# Fitting a nanobody to a DUF952 protein

How does a binder grip a surface that offers few charges to pair with? The site on this target, a DUF952 domain-containing protein from a Chloroflexota bacterium, mixes helix and loop, with many nonpolar side chains and a scattering of polar ones. The binder, a nanobody, must shield greasy surface from water without crowding it or stranding polar groups.

Target sequence: MADITYHGVPQPYWNALAPAEPYVPPDFEREGFIHCTDGSEAISIILTQYHKEDAGEWLVLSIDKSRIAAPVKYEDPAGIFPHVYGPLNRDAIVDVKPIGRASDGTFLLPG

Starting nanobody: EVQLVESGGGVVQPGGSLRLSCVASRIDHILLLVAWYRQTPGNQRDWLATILGRSLKRYADSVKGRFTVSRDNAKNTVYLQMNSLRPEDTALYYCRDELNDYWGQGTLVTVSS

Backbone model:
Amino acid sequence: MADITYHGVPQPYWNALAPAEPYVPPDFEREGFIHCTDGSEAISIILTQYHKEDAGEWLVLSIDKSRIAAPVKYEDPAGIFPHVYGPLNRDAIVDVKPIGRASDGTFLLPG
Amino acid sequence: EVQLVESGGGVVQPGGSLRLSCVASRIDHILLLVAWYRQTPGNQRDWLATILGRSLKRYADSVKGRFTVSRDNAKNTVYLQMNSLRPEDTALYYCRDELNDYWGQGTLVTVSS
Repeated sequence: MADITYHGVPQPYWNALAPAEPYVPPDFEREGFIHCTDGSEAISIILTQYHKEDAGEWLVLSIDKSRIAAPVKYEDPAGIFPHVYGPLNRDAIVDVKPIGRASDGTFLLPG
Repeated sequence: EVQLVESGGGVVQPGGSLRLSCVASRIDHILLLVAWYRQTPGNQRDWLATILGRSLKRYADSVKGRFTVSRDNAKNTVYLQMNSLRPEDTALYYCRDELNDYWGQGTLVTVSS
């Protein structure tokens, strides 16, 4: 049974990346880790909280935690938000899907 | 500026129940990711329970099965239902908005015979 976590990324940013290179998000240099969220419904809430005002199309990466090469640390006590401390190896990404948006910018539940 | 406000604390006997409430000081501030903590003198705050959105709920092992977190979206209120209370549950109880890092002042729960 796969142990999946989720990460949101702007589609133009993702499309500009070299597909053979490990993934880093736009804010990786500043933060030093990749933000992930356990729960497909939870990722929509988190993206809305932080990115509702960011226009454009976004993708959600489905990431198999057992395949992540970099260190993974849950720094929240509830164990919802794993942080990946390093570039994400591409073979850990098991699905990439667009996420829908309401007209006000709200990120919709994955369909 | 937003502050959270806990209420519902009090004195109960062992085996009793209390329901704590957590509200935001501004009615337009939506509580999406709320956690409950408790603290005894001289110790760090202990995480107890978290609710994210409508259905994602997590509990510390020490309270699982006895405490339930829930929300009433119409009242923008998060609750902590505490059942089967024990003397070691005596503490100051806090809610925290984990997305915005807002805390309440705490509400005191005392469990004694």

All structures and binding changes here are a computational model's predictions, not observations. Numbering runs sequentially along each chain rather than following an antibody scheme.

At the start, the nanobody's L32, L52 and L99 lie against the target's helical residues A42, I45 and Q49, while its L33, W47, T50, L56 and R58 cover the target loop from P77 to F81. Each step mutates the baseline, the best design so far.

## 1. Positions 33 and 50

Q: What are L to V at position 33 and T to I at position 50 likely to do to binding?

A: Likely diminish it. In CDR1, L33 rests on the target's F81, whereas the shorter valine only grazes I45. In CDR2, I50 keeps threonine's contact with the target's A78 and adds I80. Losing F81 may outweigh that gain, but this pair cannot separate the effects.

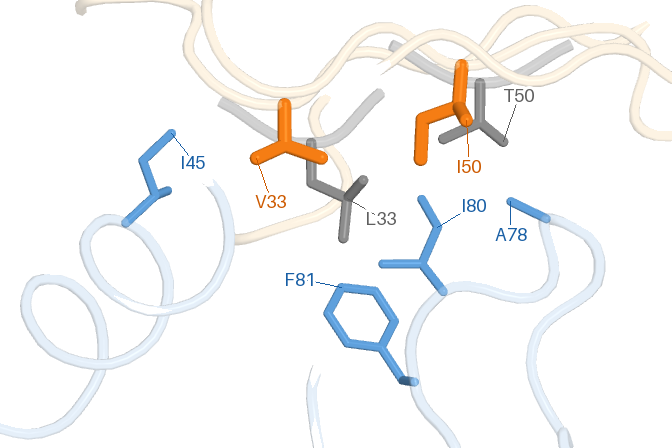
L to V at position 33 and T to I at position 50 near I45, A78, I80 and F81, with old side chains gray, new ones orange and target residues blue. Here and below, any dashes link polar atoms that lie close in one sampled model; the text counts only contacts that most of the models share.

## 2. Positions 53 and 56

Q: How does a binder with G to L at position 53 and L to V at position 56 compare with the baseline?

A: It probably underperforms by a wide margin. Both positions are in CDR2. L53 presses on the target's I45, which glycine only brushes, and V56 still meets I80 as leucine does. These contacts do not explain the drop.

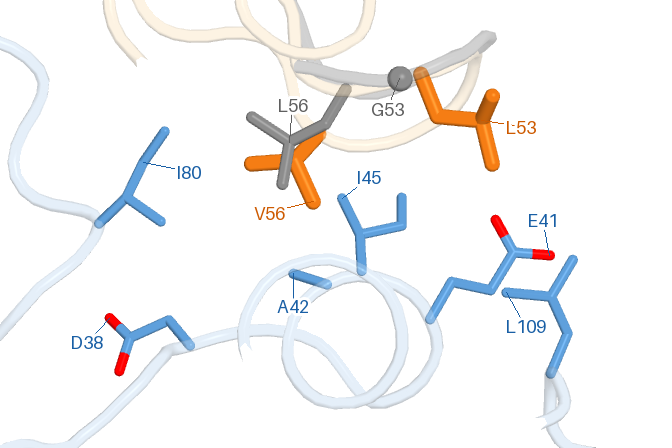
G to L at position 53 and L to V at position 56, with target residues including A42, I45 and I80.

## 3. Position 100

Q: Is N to G at position 100 expected to enhance or reduce affinity?

A: Expected to do neither. N100, in CDR3, only skims the target's Q49, and glycine makes no lasting contact. There seems little to lose here, and the baseline keeps asparagine.

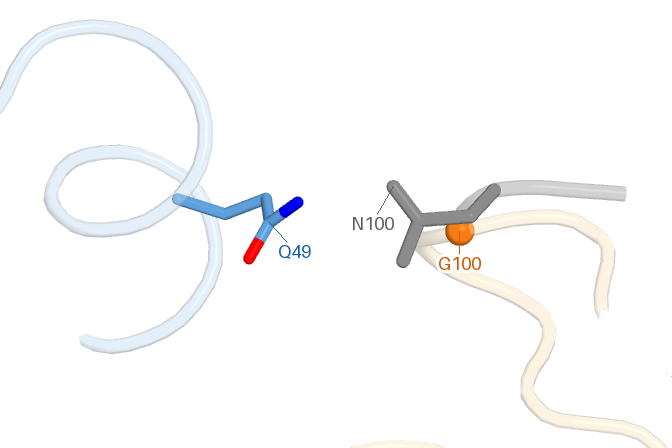
N to G at position 100 beside the target's Q49.

## 4. Positions 53 and 56

Q: Would G to M at position 53 and L to H at position 56 be worth keeping?

A: No, predicted binding declines sharply. The complex cannot be modelled reliably, so the new contacts are unknown. Added bulk near the target's I45 or a polar ring beside I80 could be responsible.

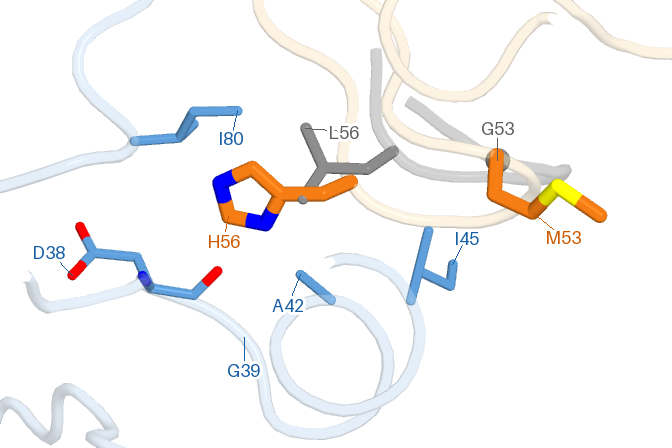
G to M at position 53 and L to H at position 56, with target residues including A42, I45 and I80.

## 5. Position 53

Q: Does G to F at position 53 reduce binding?

A: Yes, the model predicts that it does. The ring turns a glancing touch on the target's I45 into real contact, yet the design suffers. Glycine permits backbone angles that other residues resist, and CDR2 may need that freedom.

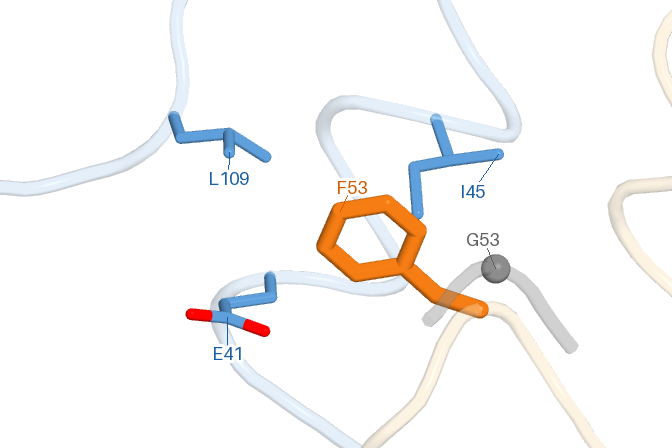
G to F at position 53 near the target's E41, I45 and L109.

## 6. Positions 52 and 58

Q: If the baseline acquires L to I at position 52 and R to Y at position 58, which way does binding move?

A: Far downward, most likely. In CDR2, I52 keeps the target's I45 but trades A42 for I80, while Y58 covers A78 and I80 as arginine does. Meanwhile the nanobody's L56 leaves I80 for E41 and A42. The loop appears to sit differently, and either mutation could be the cause.

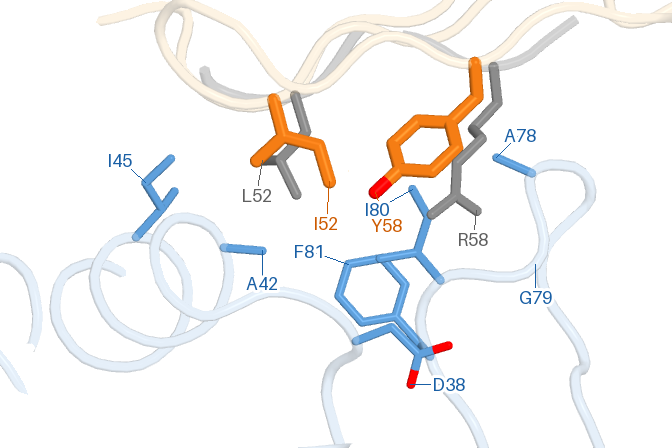
L to I at position 52 and R to Y at position 58, with target residues including A42, I45, A78 and I80.

## 7. Position 53

Q: What is G to Y at position 53 likely to do to binding?

A: Likely weaken it. Tyrosine reaches the target's I45 and L109, well beyond glycine's light touch. Both aromatics thus add contact and fare worse, suggesting that compactness or backbone freedom matters more here.

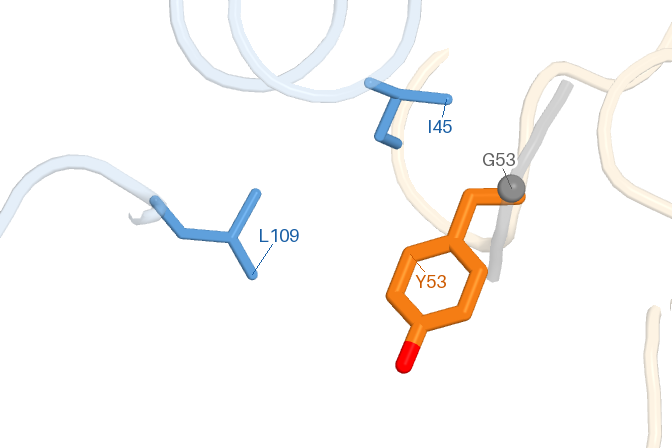
G to Y at position 53 beside the target's I45 and L109.

## 8. Positions 56 and 100

Q: How does a binder with L to Y at position 56 and N to F at position 100 measure up?

A: It probably falls far short of the baseline. Rings replace the leucine on the target's I80 and the asparagine near Q49, and no dependable bound arrangement emerges. Crowding is plausible, but we cannot locate it. The starting design remains the baseline.

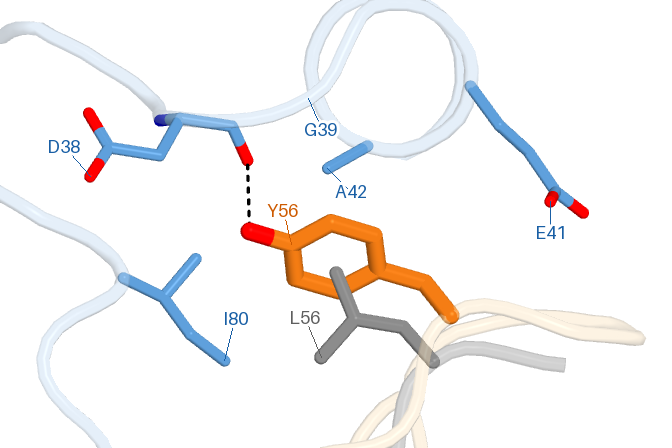
L to Y at position 56, with target residues including E41, A42 and I80.

## 9. Position 52

Q: Is L to F at position 52 expected to raise or lower affinity?

A: Expected to raise it. Leucine touches the target's A42 and I45. Phenylalanine keeps both and extends to I46, I80 and F81. The ring seems to fill a nonpolar hollow between helix and loop, shielding both from water. F52 joins the baseline.

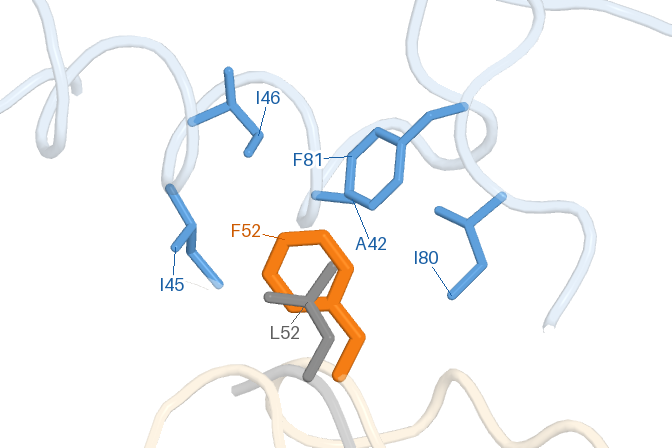
L to F at position 52 among the target's A42, I45, I46, I80 and F81.

## 10. Positions 55 and 56

Q: Would S to T at position 55 and L to F at position 56 be worth adopting?

A: No, modelled binding falls steeply. In CDR2, T55 grazes the target's E41 as serine does, and F56 stays on I80. However, the nanobody's R54 loses a backbone hydrogen bond to E41, hinting that the extra bulk disturbs the loop.

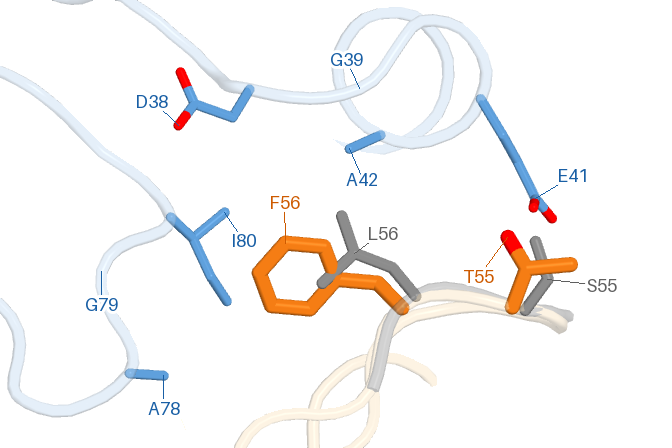
S to T at position 55 and L to F at position 56, with target residues including E41, A42 and I80.

## 11. Position 33

Q: Does L to V at position 33, on its own, reduce binding?

A: Yes, the predicted reduction is large. As in step 1, valine gives up the target's F81 and only brushes I45. The nanobody's S55 gains a backbone hydrogen bond to E41, evidently without compensating. Position 33 seems to need the length to reach F81.

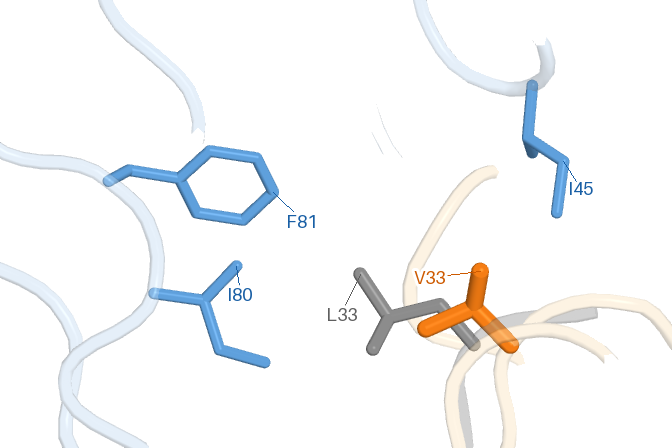
L to V at position 33 near the target's I45, I80 and F81.

## 12. Position 99

Q: With L to F at position 99, which way would binding move?

A: Probably nowhere. In CDR3, leucine lies against the target's Q49, and phenylalanine adds I45, I46 and Y50. But the neighboring N100 loses the hydrogen bond it makes to Q49 in this baseline. Gain and loss may cancel, and L99 stays.

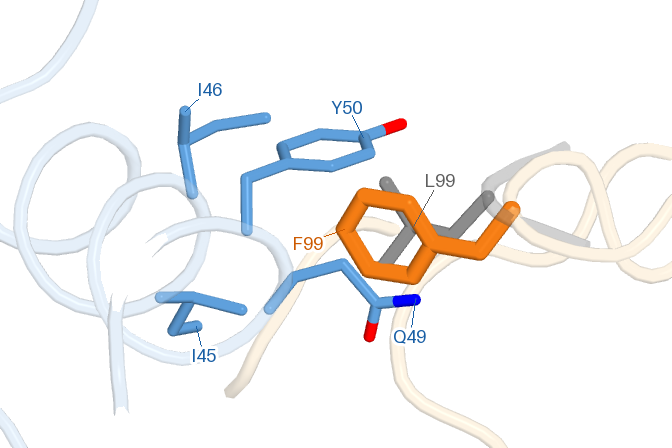
L to F at position 99 beside the target's I45, I46, Q49 and Y50.

## 13. Position 55

Q: What is S to G at position 55 likely to do to binding?

A: Likely diminish it greatly. Serine and glycine both just skim the target's E41, so direct contacts offer no explanation. Serine may help hold CDR2 in shape, a role that flexible glycine would fill poorly.

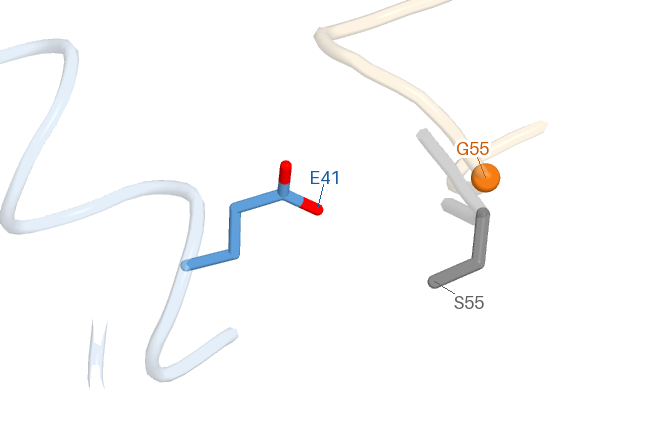
S to G at position 55 near the target's E41.

## 14. Position 33

Q: How does a binder with L to F at position 33 compare with the baseline?

A: It probably matches it. The ring preserves leucine's contact with the target's F81 and adds I80. Reaching F81 appears to matter, while further bulk earns little. The baseline keeps leucine.

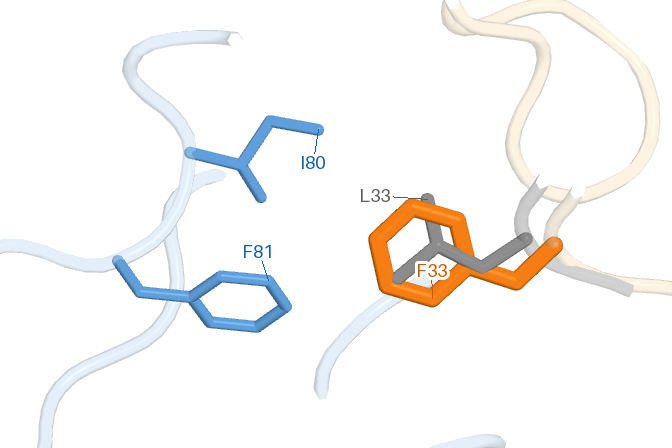
L to F at position 33 beside the target's I80 and F81.

## 15. Position 56

Q: Is L to F at position 56 alone expected to enhance or reduce affinity?

A: Expected to reduce it strongly, so the drop in step 10 need not involve threonine. Both side chains rest on the target's I80, leaving the cause unclear. Designs with valine, histidine or tyrosine here also fare badly, though each carries another mutation. Leucine's particular shape may be what fits.

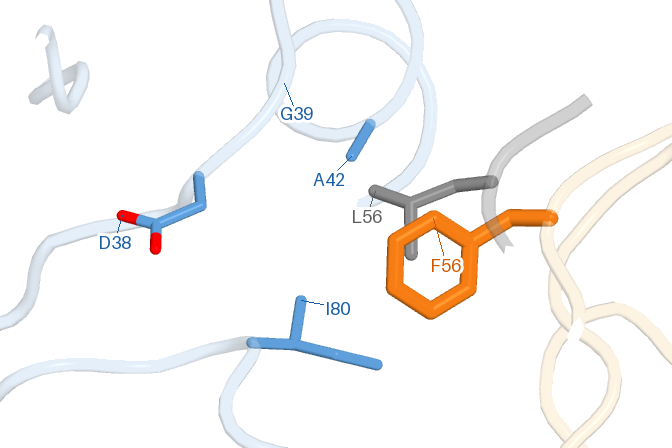
L to F at position 56 near the target's D38, G39, A42 and I80.

## 16. Positions 32 and 33

Q: Would L to K at position 32 and L to M at position 33 be worth keeping?

A: Yes, predicted binding improves. The CDR1 partners are unchanged, with K32 on the target's I45 and M33 on F81, so they do not explain the gain. Lysine may lay its carbon chain on I45 with its charge in water, and flexible methionine may settle better against F81. Neither can be credited alone, and both join the baseline.

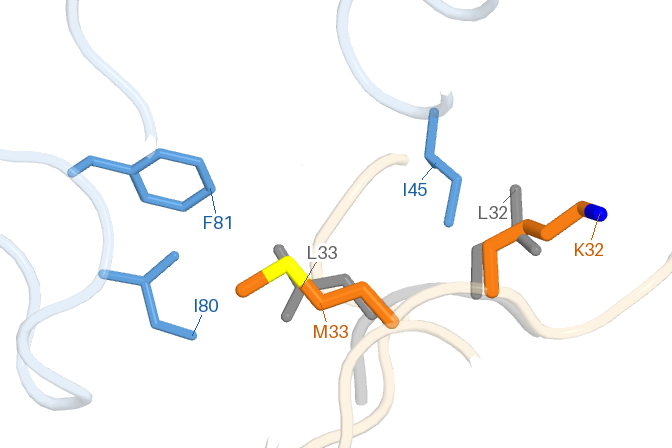
L to K at position 32 and L to M at position 33 near the target's I45, I80 and F81.

## What this target wants

The best design carries K32, M33 and F52. Its interface is modelled with confidence, and it is predicted to bind far better than the start.

Final nanobody: EVQLVESGGGVVQPGGSLRLSCVASRIDHILKMVAWYRQTPGNQRDWLATIFGRSLKRYADSVKGRFTVSRDNAKNTVYLQMNSLRPEDTALYYCRDELNDYWGQGTLVTVSS

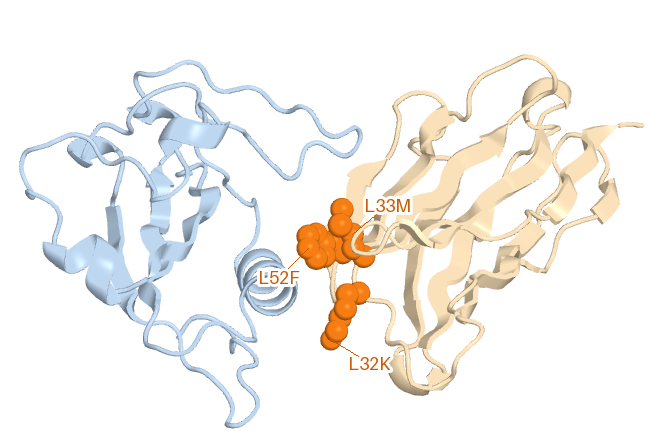
The final complex, with the target pale blue, the nanobody pale orange and side chains that differ from the start as orange spheres.

The predictions favor a nonpolar center, with phenylalanine at nanobody position 52 bridging the target's A42, I45 and I46 to its I80 and F81. They favor a side chain at 33 long enough to reach F81, with methionine, paired with lysine at 32, doing best. Leucine is preferred at 56, against I80.

Around this center, the nanobody's W47, T50 and R58 cover the target loop near A78, though none is tested alone. At the polar edges, its R54 makes a salt bridge and a backbone hydrogen bond with the target's E41, while the L99 backbone and N100 hydrogen-bond to Q49.

The predictions argue against valine at 33, glycine at 55, and aromatic rings at 53 or 56, so G53 and S55 are best left in place. A larger ring is favored at 52 but gains nothing at 33 or 99: extra contact seems to pay only where the shape fits.